# Designing a nanobody against plasmid maintenance system killer

The target was plasmid maintenance system killer, from Alphaproteobacteria.

Target sequence: MREFQSFDRQGWKRLEILDAAMSLADLAGLPSNRLEALKGDRAGQYSVRINQQWRICFEWAASARGPSHVEIVDYH

Starting nanobody, numbered sequentially along the chain: QVQLQESGGGLVQAGGSLRLSCAASGSISSYPLAGWYRQAPGKQREFVAISFGRTLAYAGSVKGRFTISRDNAKNTVYLQMNSLEPEDTAVYYCNVATPDESYWGQGTQVTVSA

Predicted structure:
């Protein structure tokens, strides 16, 4: 199975970080997340890096205690 | 070590719903990641959904229509599929994992007719 098959060690760390975050600032405070505010068709979304190929895209309402509409996206 | 068996597949008309179940032979509470993947004829297996802690994540093509859940007391992972489309036709596989181990079921066929 060669599509997105499973998370490597870096991806597991990213999932743990995302799952534990209580605000967007928690994500921004760790540079390795490579947090980005997305543009164009995905304006209003953010992404964090899983690895060189995959990103996690999501929304975060100003008062929310976690991300919403979470999507795994091929970044290349 | 755990064995997984999917069930709940079948034939359904477009717009319909199905609920897939993935029964584990043992406890799944020690597997932080549970997920669903699918493979259509002639295509590579693709990601559908995962559950990791309180985080649920989906492929873009199913977001808003499919919901993953799990019941650790029943050692079962679920995929609720609503608003099914012919493009959802595939064999669906469940998966549970730790950073070091990954286990897969043998699949259940879902066929969505126009």
């Amino acid at each position: 199975m060669r599509e997105f098959q499973s998370f490597d060690r870096q991806g597991w760390k990213r999932l743990e970080i995302l799952d534990a975050a209580m605000s967007l600032a928690d994500l921004a405070g760790l540079p390795s997340n490579r947090l980005e505010a997305l543009k164009g068709d995905r304006a209003g979304q953010y992404s964090v890096r899983i690895n060189q190929q995959w990103r996690i895209c999501f929304e975060w309402a100003a008062s929310a205690r976690g991300p919403s509409h979470v999507e795994i996206v091929d970044y290349h | 070590q755990v064995q997984l068996q999917e069930s709940g597949g079948g034939l359904v008309q477009a717009g319909g719903s199905l609920r897939l179940s993935c029964a584990a032979s043992g406890s799944i509470s020690s597997y932080p990641l549970a997920g669903w993947y699918r493979q259509a004829p002639g295509k590579q297996r693709e990601f559908v959904a995962i559950s990791f802690g309180r985080t649920l994540a989906y492929a873009g093509s199913v977001k808003g229509r499919f919901t993953i859940s799990r019941d650790n007391a029943k050692n079962t992972v679920y995929l609720q599929m609503n608003s099914l489309e012919p493009e959802d036709t595939a064999v669906y596989y469940c998966n549970v994992a730790t950073p070091d181990e990954s286990y897969w079921g043998q699949g259940t066929q879902v066929t969505v007719s126009a």

Every structure and outcome described here came from computational prediction, and none was measured in the laboratory.

## 1. p.Ser30Lys

The swap p.Ser30Lys, in the binder's CDR1, left predicted binding unchanged. Neither serine nor lysine made lasting contact with the target, so the added charge apparently had no partner. The starting design remained the baseline.

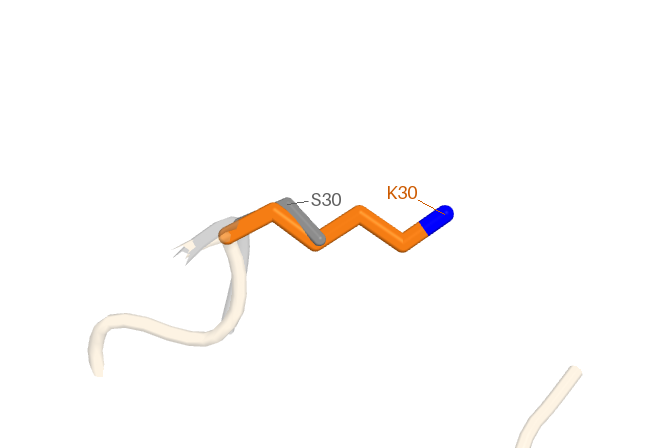
The p.Ser30Lys site, with no target residue near enough to draw; close-ups show the old side chain in gray, the new in orange and target residues in blue. Throughout, dashed lines are the polar contacts of just the one model drawn; a bond that most other predictions lack is treated as absent in the text.

## 2. p.Leu33Phe

With p.Leu33Phe, also in CDR1, the nanobody was predicted to bind better. Leucine had rested against target Phe7 and Trp12, whereas phenylalanine lay along the target's helix at Trp12, Leu15 and Glu16. The broad ring probably covered this surface better, although neighbouring contacts changed too. Phe33 joined the baseline.

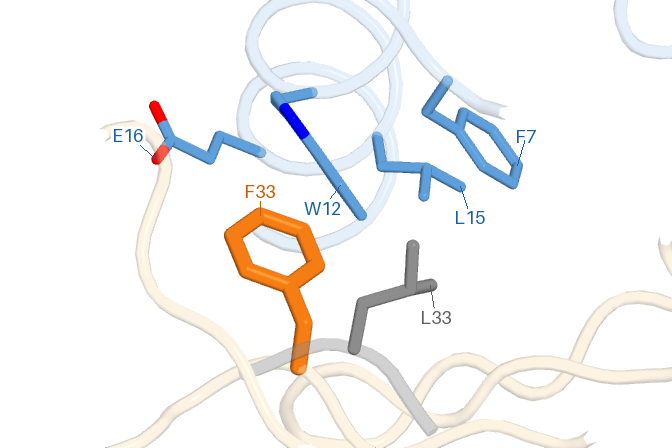
The p.Leu33Phe swap beside target Phe7, Trp12, Leu15 and Glu16.

## 3. p.Ile50Leu

The CDR2 swap p.Ile50Leu improved predicted binding and was kept. Isoleucine had touched target Phe7, Trp12 and Leu15, while leucine bridged Leu15 on the helix and Ile72 on a strand. The binder shifted, and its Pro32 and Phe52 regained contact with target Trp12. Since these side chains are hydrophobic isomers, the benefit likely came from shape.

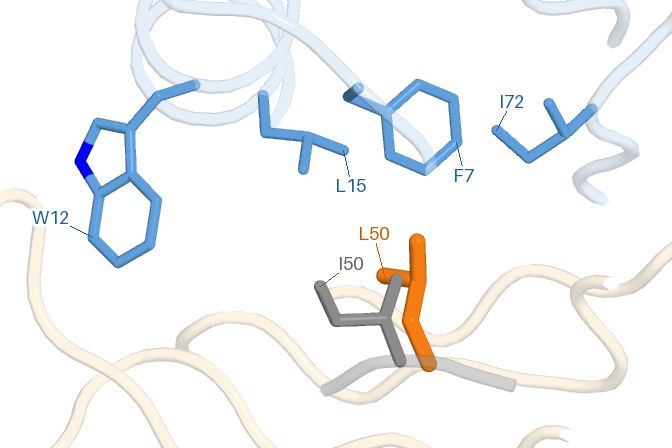
The p.Ile50Leu swap with target Phe7, Trp12, Leu15 and Ile72.

## 4. p.Thr55Ile

Further along CDR2, p.Thr55Ile was expected to enhance affinity and entered the baseline. Threonine had hydrogen-bonded to target Asp19. Isoleucine gave up that bonding but nestled against target Leu18, Asp19, Pro67 and Val70, while binder Arg54 gained a salt bridge to Asp19. This suggested that the largely nonpolar patch suited a hydrophobic side chain, with the neighbouring arginine satisfying the acid.

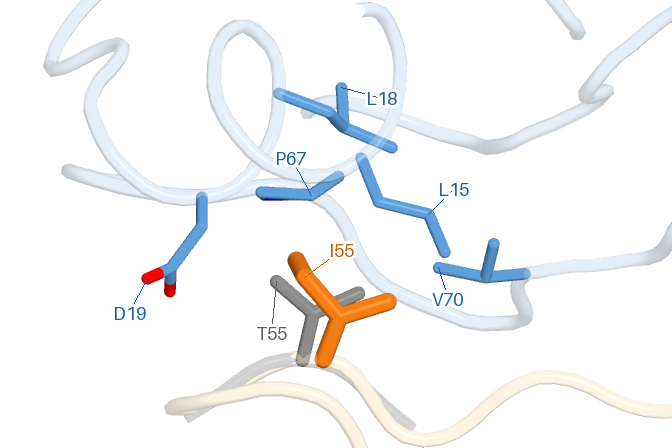
The p.Thr55Ile swap among target Leu15, Leu18, Asp19, Pro67 and Val70.

## 5. p.Ala57Tyr

The design carrying p.Ala57Tyr in CDR2 scored far below the baseline and was dropped. Alanine had sat against target Val70 and Ile72, but with tyrosine the binder could not be placed reliably. The ring may have been too large, though no dependable contacts were available to show this.

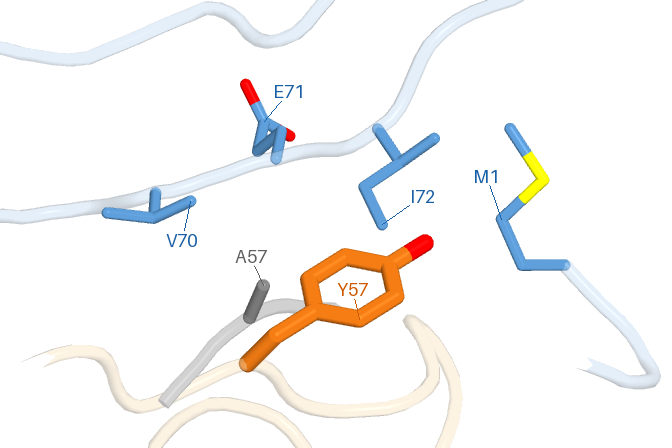
The p.Ala57Tyr swap with target Met1, Val70, Glu71 and Ile72.

## 6. p.Ala57Leu

At the same position, p.Ala57Leu greatly reduced predicted binding, so alanine stayed. Leucine kept the contacts with target Val70 and Ile72 and also reached target Ile56 and Glu71, but binder Leu50 lost its hold on Ile72. The extra bulk seemed to disturb the surrounding fit even as it touched more of the target.

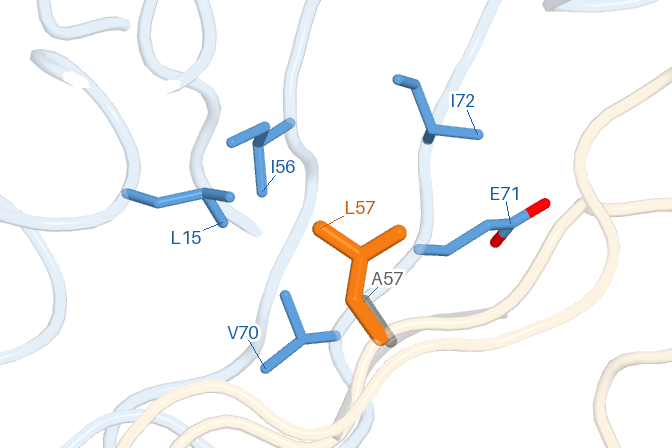
The p.Ala57Leu swap near target Leu15, Ile56, Val70, Glu71 and Ile72.

## 7. p.Ala57Trp

The p.Ala57Trp variant was predicted to bind far worse and was set aside. As with tyrosine, the modelled complex was too uncertain to interpret. An indole ring probably could not fit where alanine's methyl group had met target Val70 and Ile72.

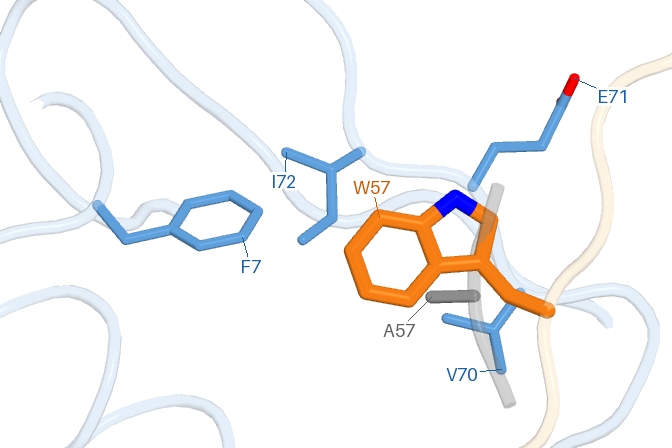
The p.Ala57Trp swap with target Phe7, Val70, Glu71 and Ile72.

## 8. p.Ile55Arg

The CDR2 swap p.Ile55Arg was expected to reduce affinity sharply. Arginine formed a salt bridge with target Asp19, hydrogen-bonded to its backbone and still touched Pro67, but it lost isoleucine's packing against Leu18 and Val70. The binder also moved, taking its Pro32 and Phe52 off target Trp12. The new charge pair apparently could not replace the nonpolar fit, and Ile55 was retained.

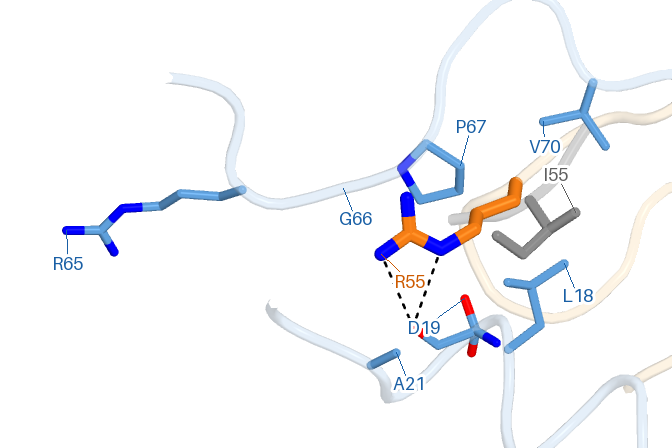
The p.Ile55Arg swap among target Leu18, Asp19, Ala21, Arg65, Gly66, Pro67 and Val70.

## 9. p.Ala57Val

With p.Ala57Val, predicted binding fell steeply, and the baseline stood. Valine added target Glu71 to alanine's contacts, but target Ile72 lost both its backbone hydrogen bond with binder Tyr58 and its packing with binder Leu50. All four larger residues had fared far worse than alanine, suggesting little spare room where the two backbones paired.

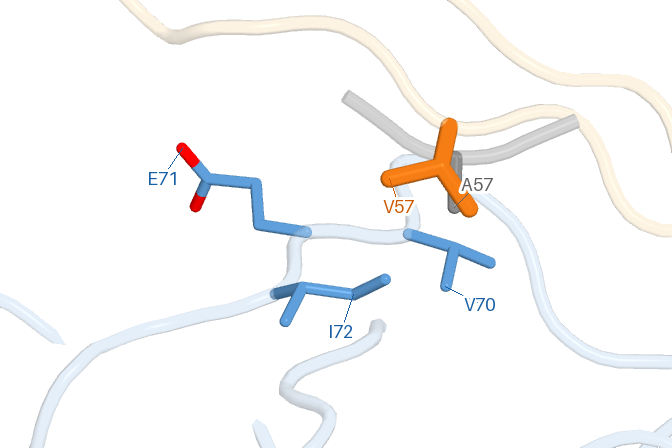
The p.Ala57Val swap beside target Val70, Glu71 and Ile72.

## 10. p.Leu56Ile

Predicted binding was essentially unchanged by p.Leu56Ile in CDR2, and the swap was not kept. Both side chains only grazed target Val70, so their different branching probably mattered little to the interface.

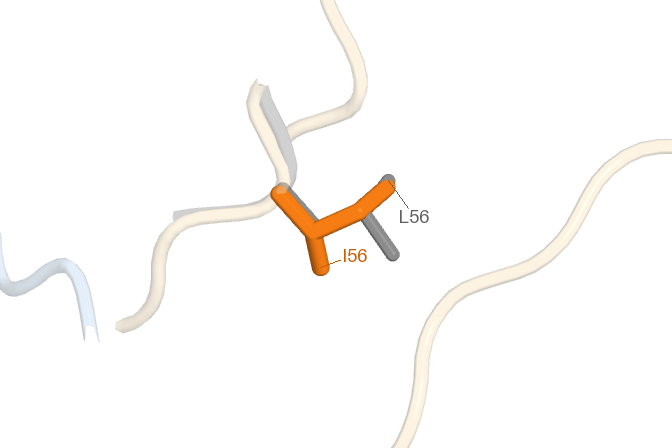
The p.Leu56Ile site, with no target residue close enough to show.

## 11. p.Thr98Phe

In CDR3, p.Thr98Phe scored about level with the baseline and was not carried forward. Threonine had brushed target Phe7 and Trp12, and phenylalanine merely brushed Trp12, without forming a substantial aromatic contact. A salt bridge appeared between binder Asp100 and target Arg9 but brought no evident net benefit.

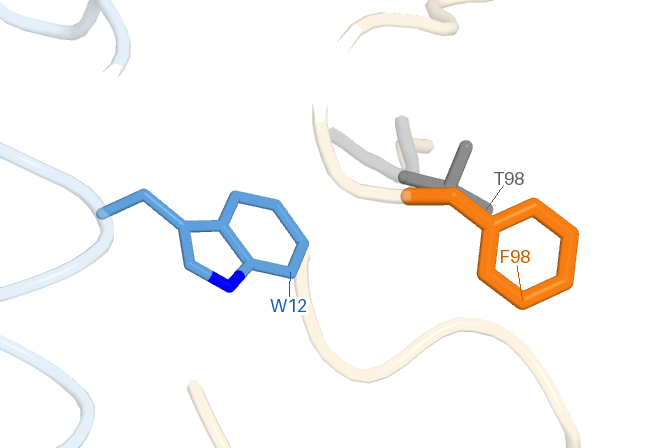
The p.Thr98Phe swap near target Trp12.

## 12. p.Phe52Glu

Back in CDR2, p.Phe52Glu was expected to hurt binding badly. Phenylalanine had lain across target Trp12, Leu15, Glu16 and Asp19. Glutamate lost the two hydrophobic partners and put a negative charge beside the two acids. Lost packing and repulsion probably both contributed, and Phe52 stayed.

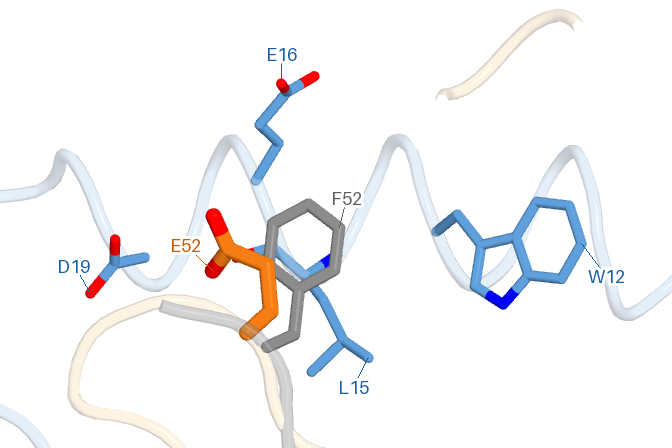
The p.Phe52Glu swap with target Trp12, Leu15, Glu16 and Asp19.

## 13. p.Arg54Asn

The nearby swap p.Arg54Asn reduced predicted binding and was rejected. Arginine had formed a salt bridge with target Asp19 and hydrogen bonds to the target backbone at Asp19, Ala21 and Arg65. Asparagine kept only the bond from its own backbone to Asp19, presumably lacking the reach and charge for the rest.

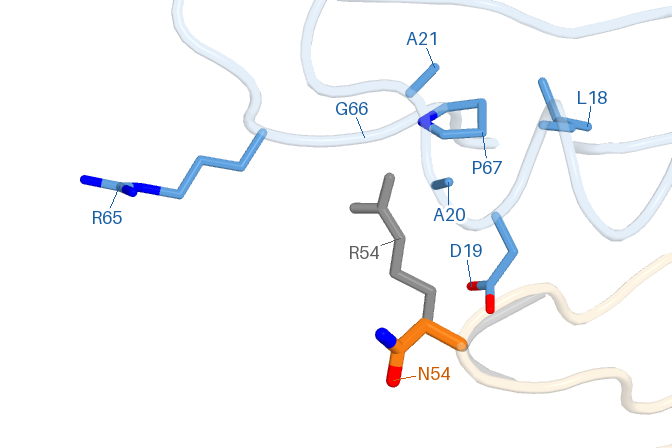
The p.Arg54Asn swap beside target Leu18 to Ala21 and Arg65 to Pro67.

## 14. p.Asn95Arg

The CDR3 swap p.Asn95Arg was expected neither to help nor to hurt. Asparagine had lightly touched target Phe7, whereas arginine leaned against target Phe4. Exchanging one aromatic neighbour for another seemed to offer little, and the baseline kept Asn95.

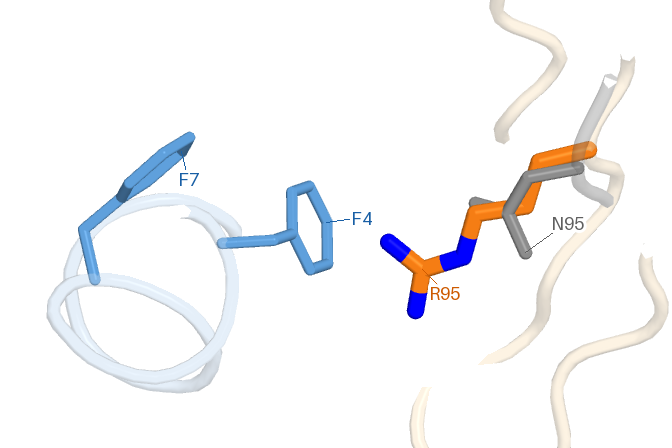
The p.Asn95Arg swap with target Phe4 and Phe7.

## 15. p.Leu56Met

With p.Leu56Met in CDR2, the design scored above the baseline and replaced it. Methionine, like leucine and isoleucine before it, made only glancing contact with target Val70. The contacts did not explain the predicted gain at this step.

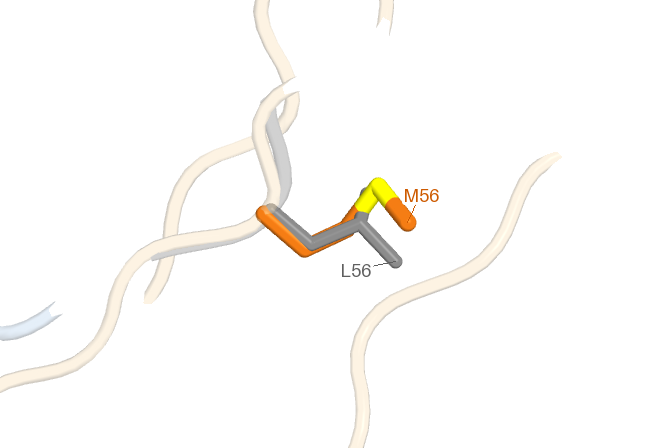
The p.Leu56Met site, with no target residue near enough to appear.

## 16. p.Leu50Pro

The CDR2 variant p.Leu50Pro was predicted to bind worse, so Leu50 remained. Proline still touched target Leu15 and Ile72 but exchanged Phe4 for Phe7. Among other rearrangements, binder Tyr37 lost its hydrogen bond to the backbone of target Phe4, and binder Arg45 its salt bridge with target Glu3. Proline's short, rigid ring may have filled the space poorly or strained the backbone.

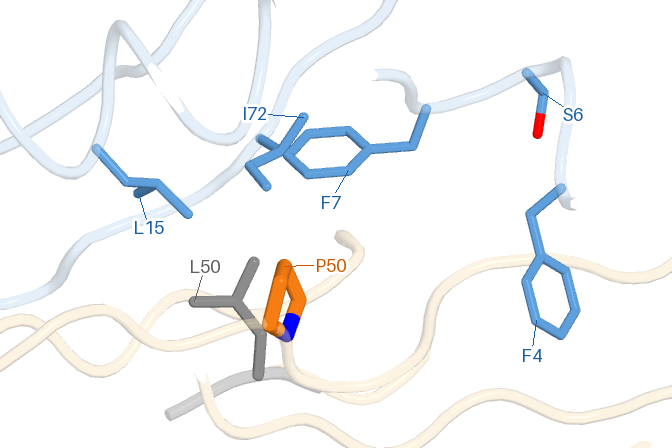
The p.Leu50Pro swap among target Phe4, Ser6, Phe7, Leu15 and Ile72.

## The resulting design

The best design, reached at step 15, combined p.Leu33Phe, p.Ile50Leu, p.Thr55Ile and p.Leu56Met. It was predicted to bind far better than the starting nanobody, and its interface was modelled with confidence.

Final sequence: QVQLQESGGGLVQAGGSLRLSCAASGSISSYPFAGWYRQAPGKQREFVALSFGRIMAYAGSVKGRFTISRDNAKNTVYLQMNSLEPEDTAVYYCNVATPDESYWGQGTQVTVSA

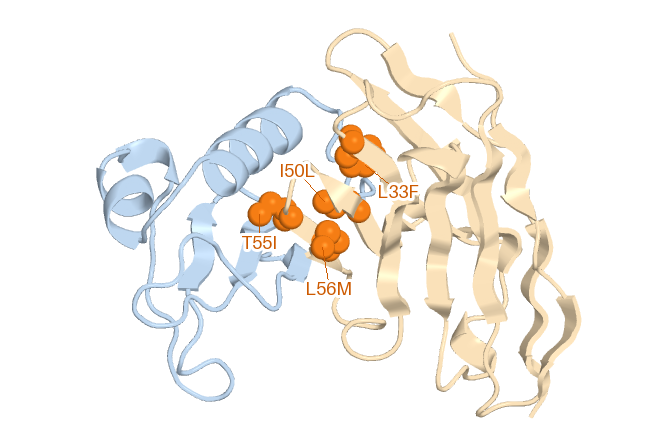
The whole final complex, with the target in pale blue, the binder in pale orange and side chains that differ from the start as orange spheres.

## What the target wanted from a binder

The predictions favored hydrophobic cover for the target's helix and adjoining surface, supplied largely by CDR2. Aromatic rings suited binder positions 33 and 52, next to target Trp12. Leucine suited position 50, between target Phe4, Leu15 and Ile72, and isoleucine suited position 55, against target Leu18, Pro67 and Val70. Methionine was preferred at 56, for no visible reason.

The favored polar anchors were binder Arg54, long and positively charged beside target Asp19, and the backbone pairing of binder Tyr58 with target Val70 and Ile72, accompanied by a small alanine at 57.

The predictions argued against enlarging binder position 57, placing an acid at 52, shortening and neutralizing 54, or introducing arginine at 55 or proline at 50. The swaps tried at the peripheral positions 30, 95 and 98 made no appreciable difference.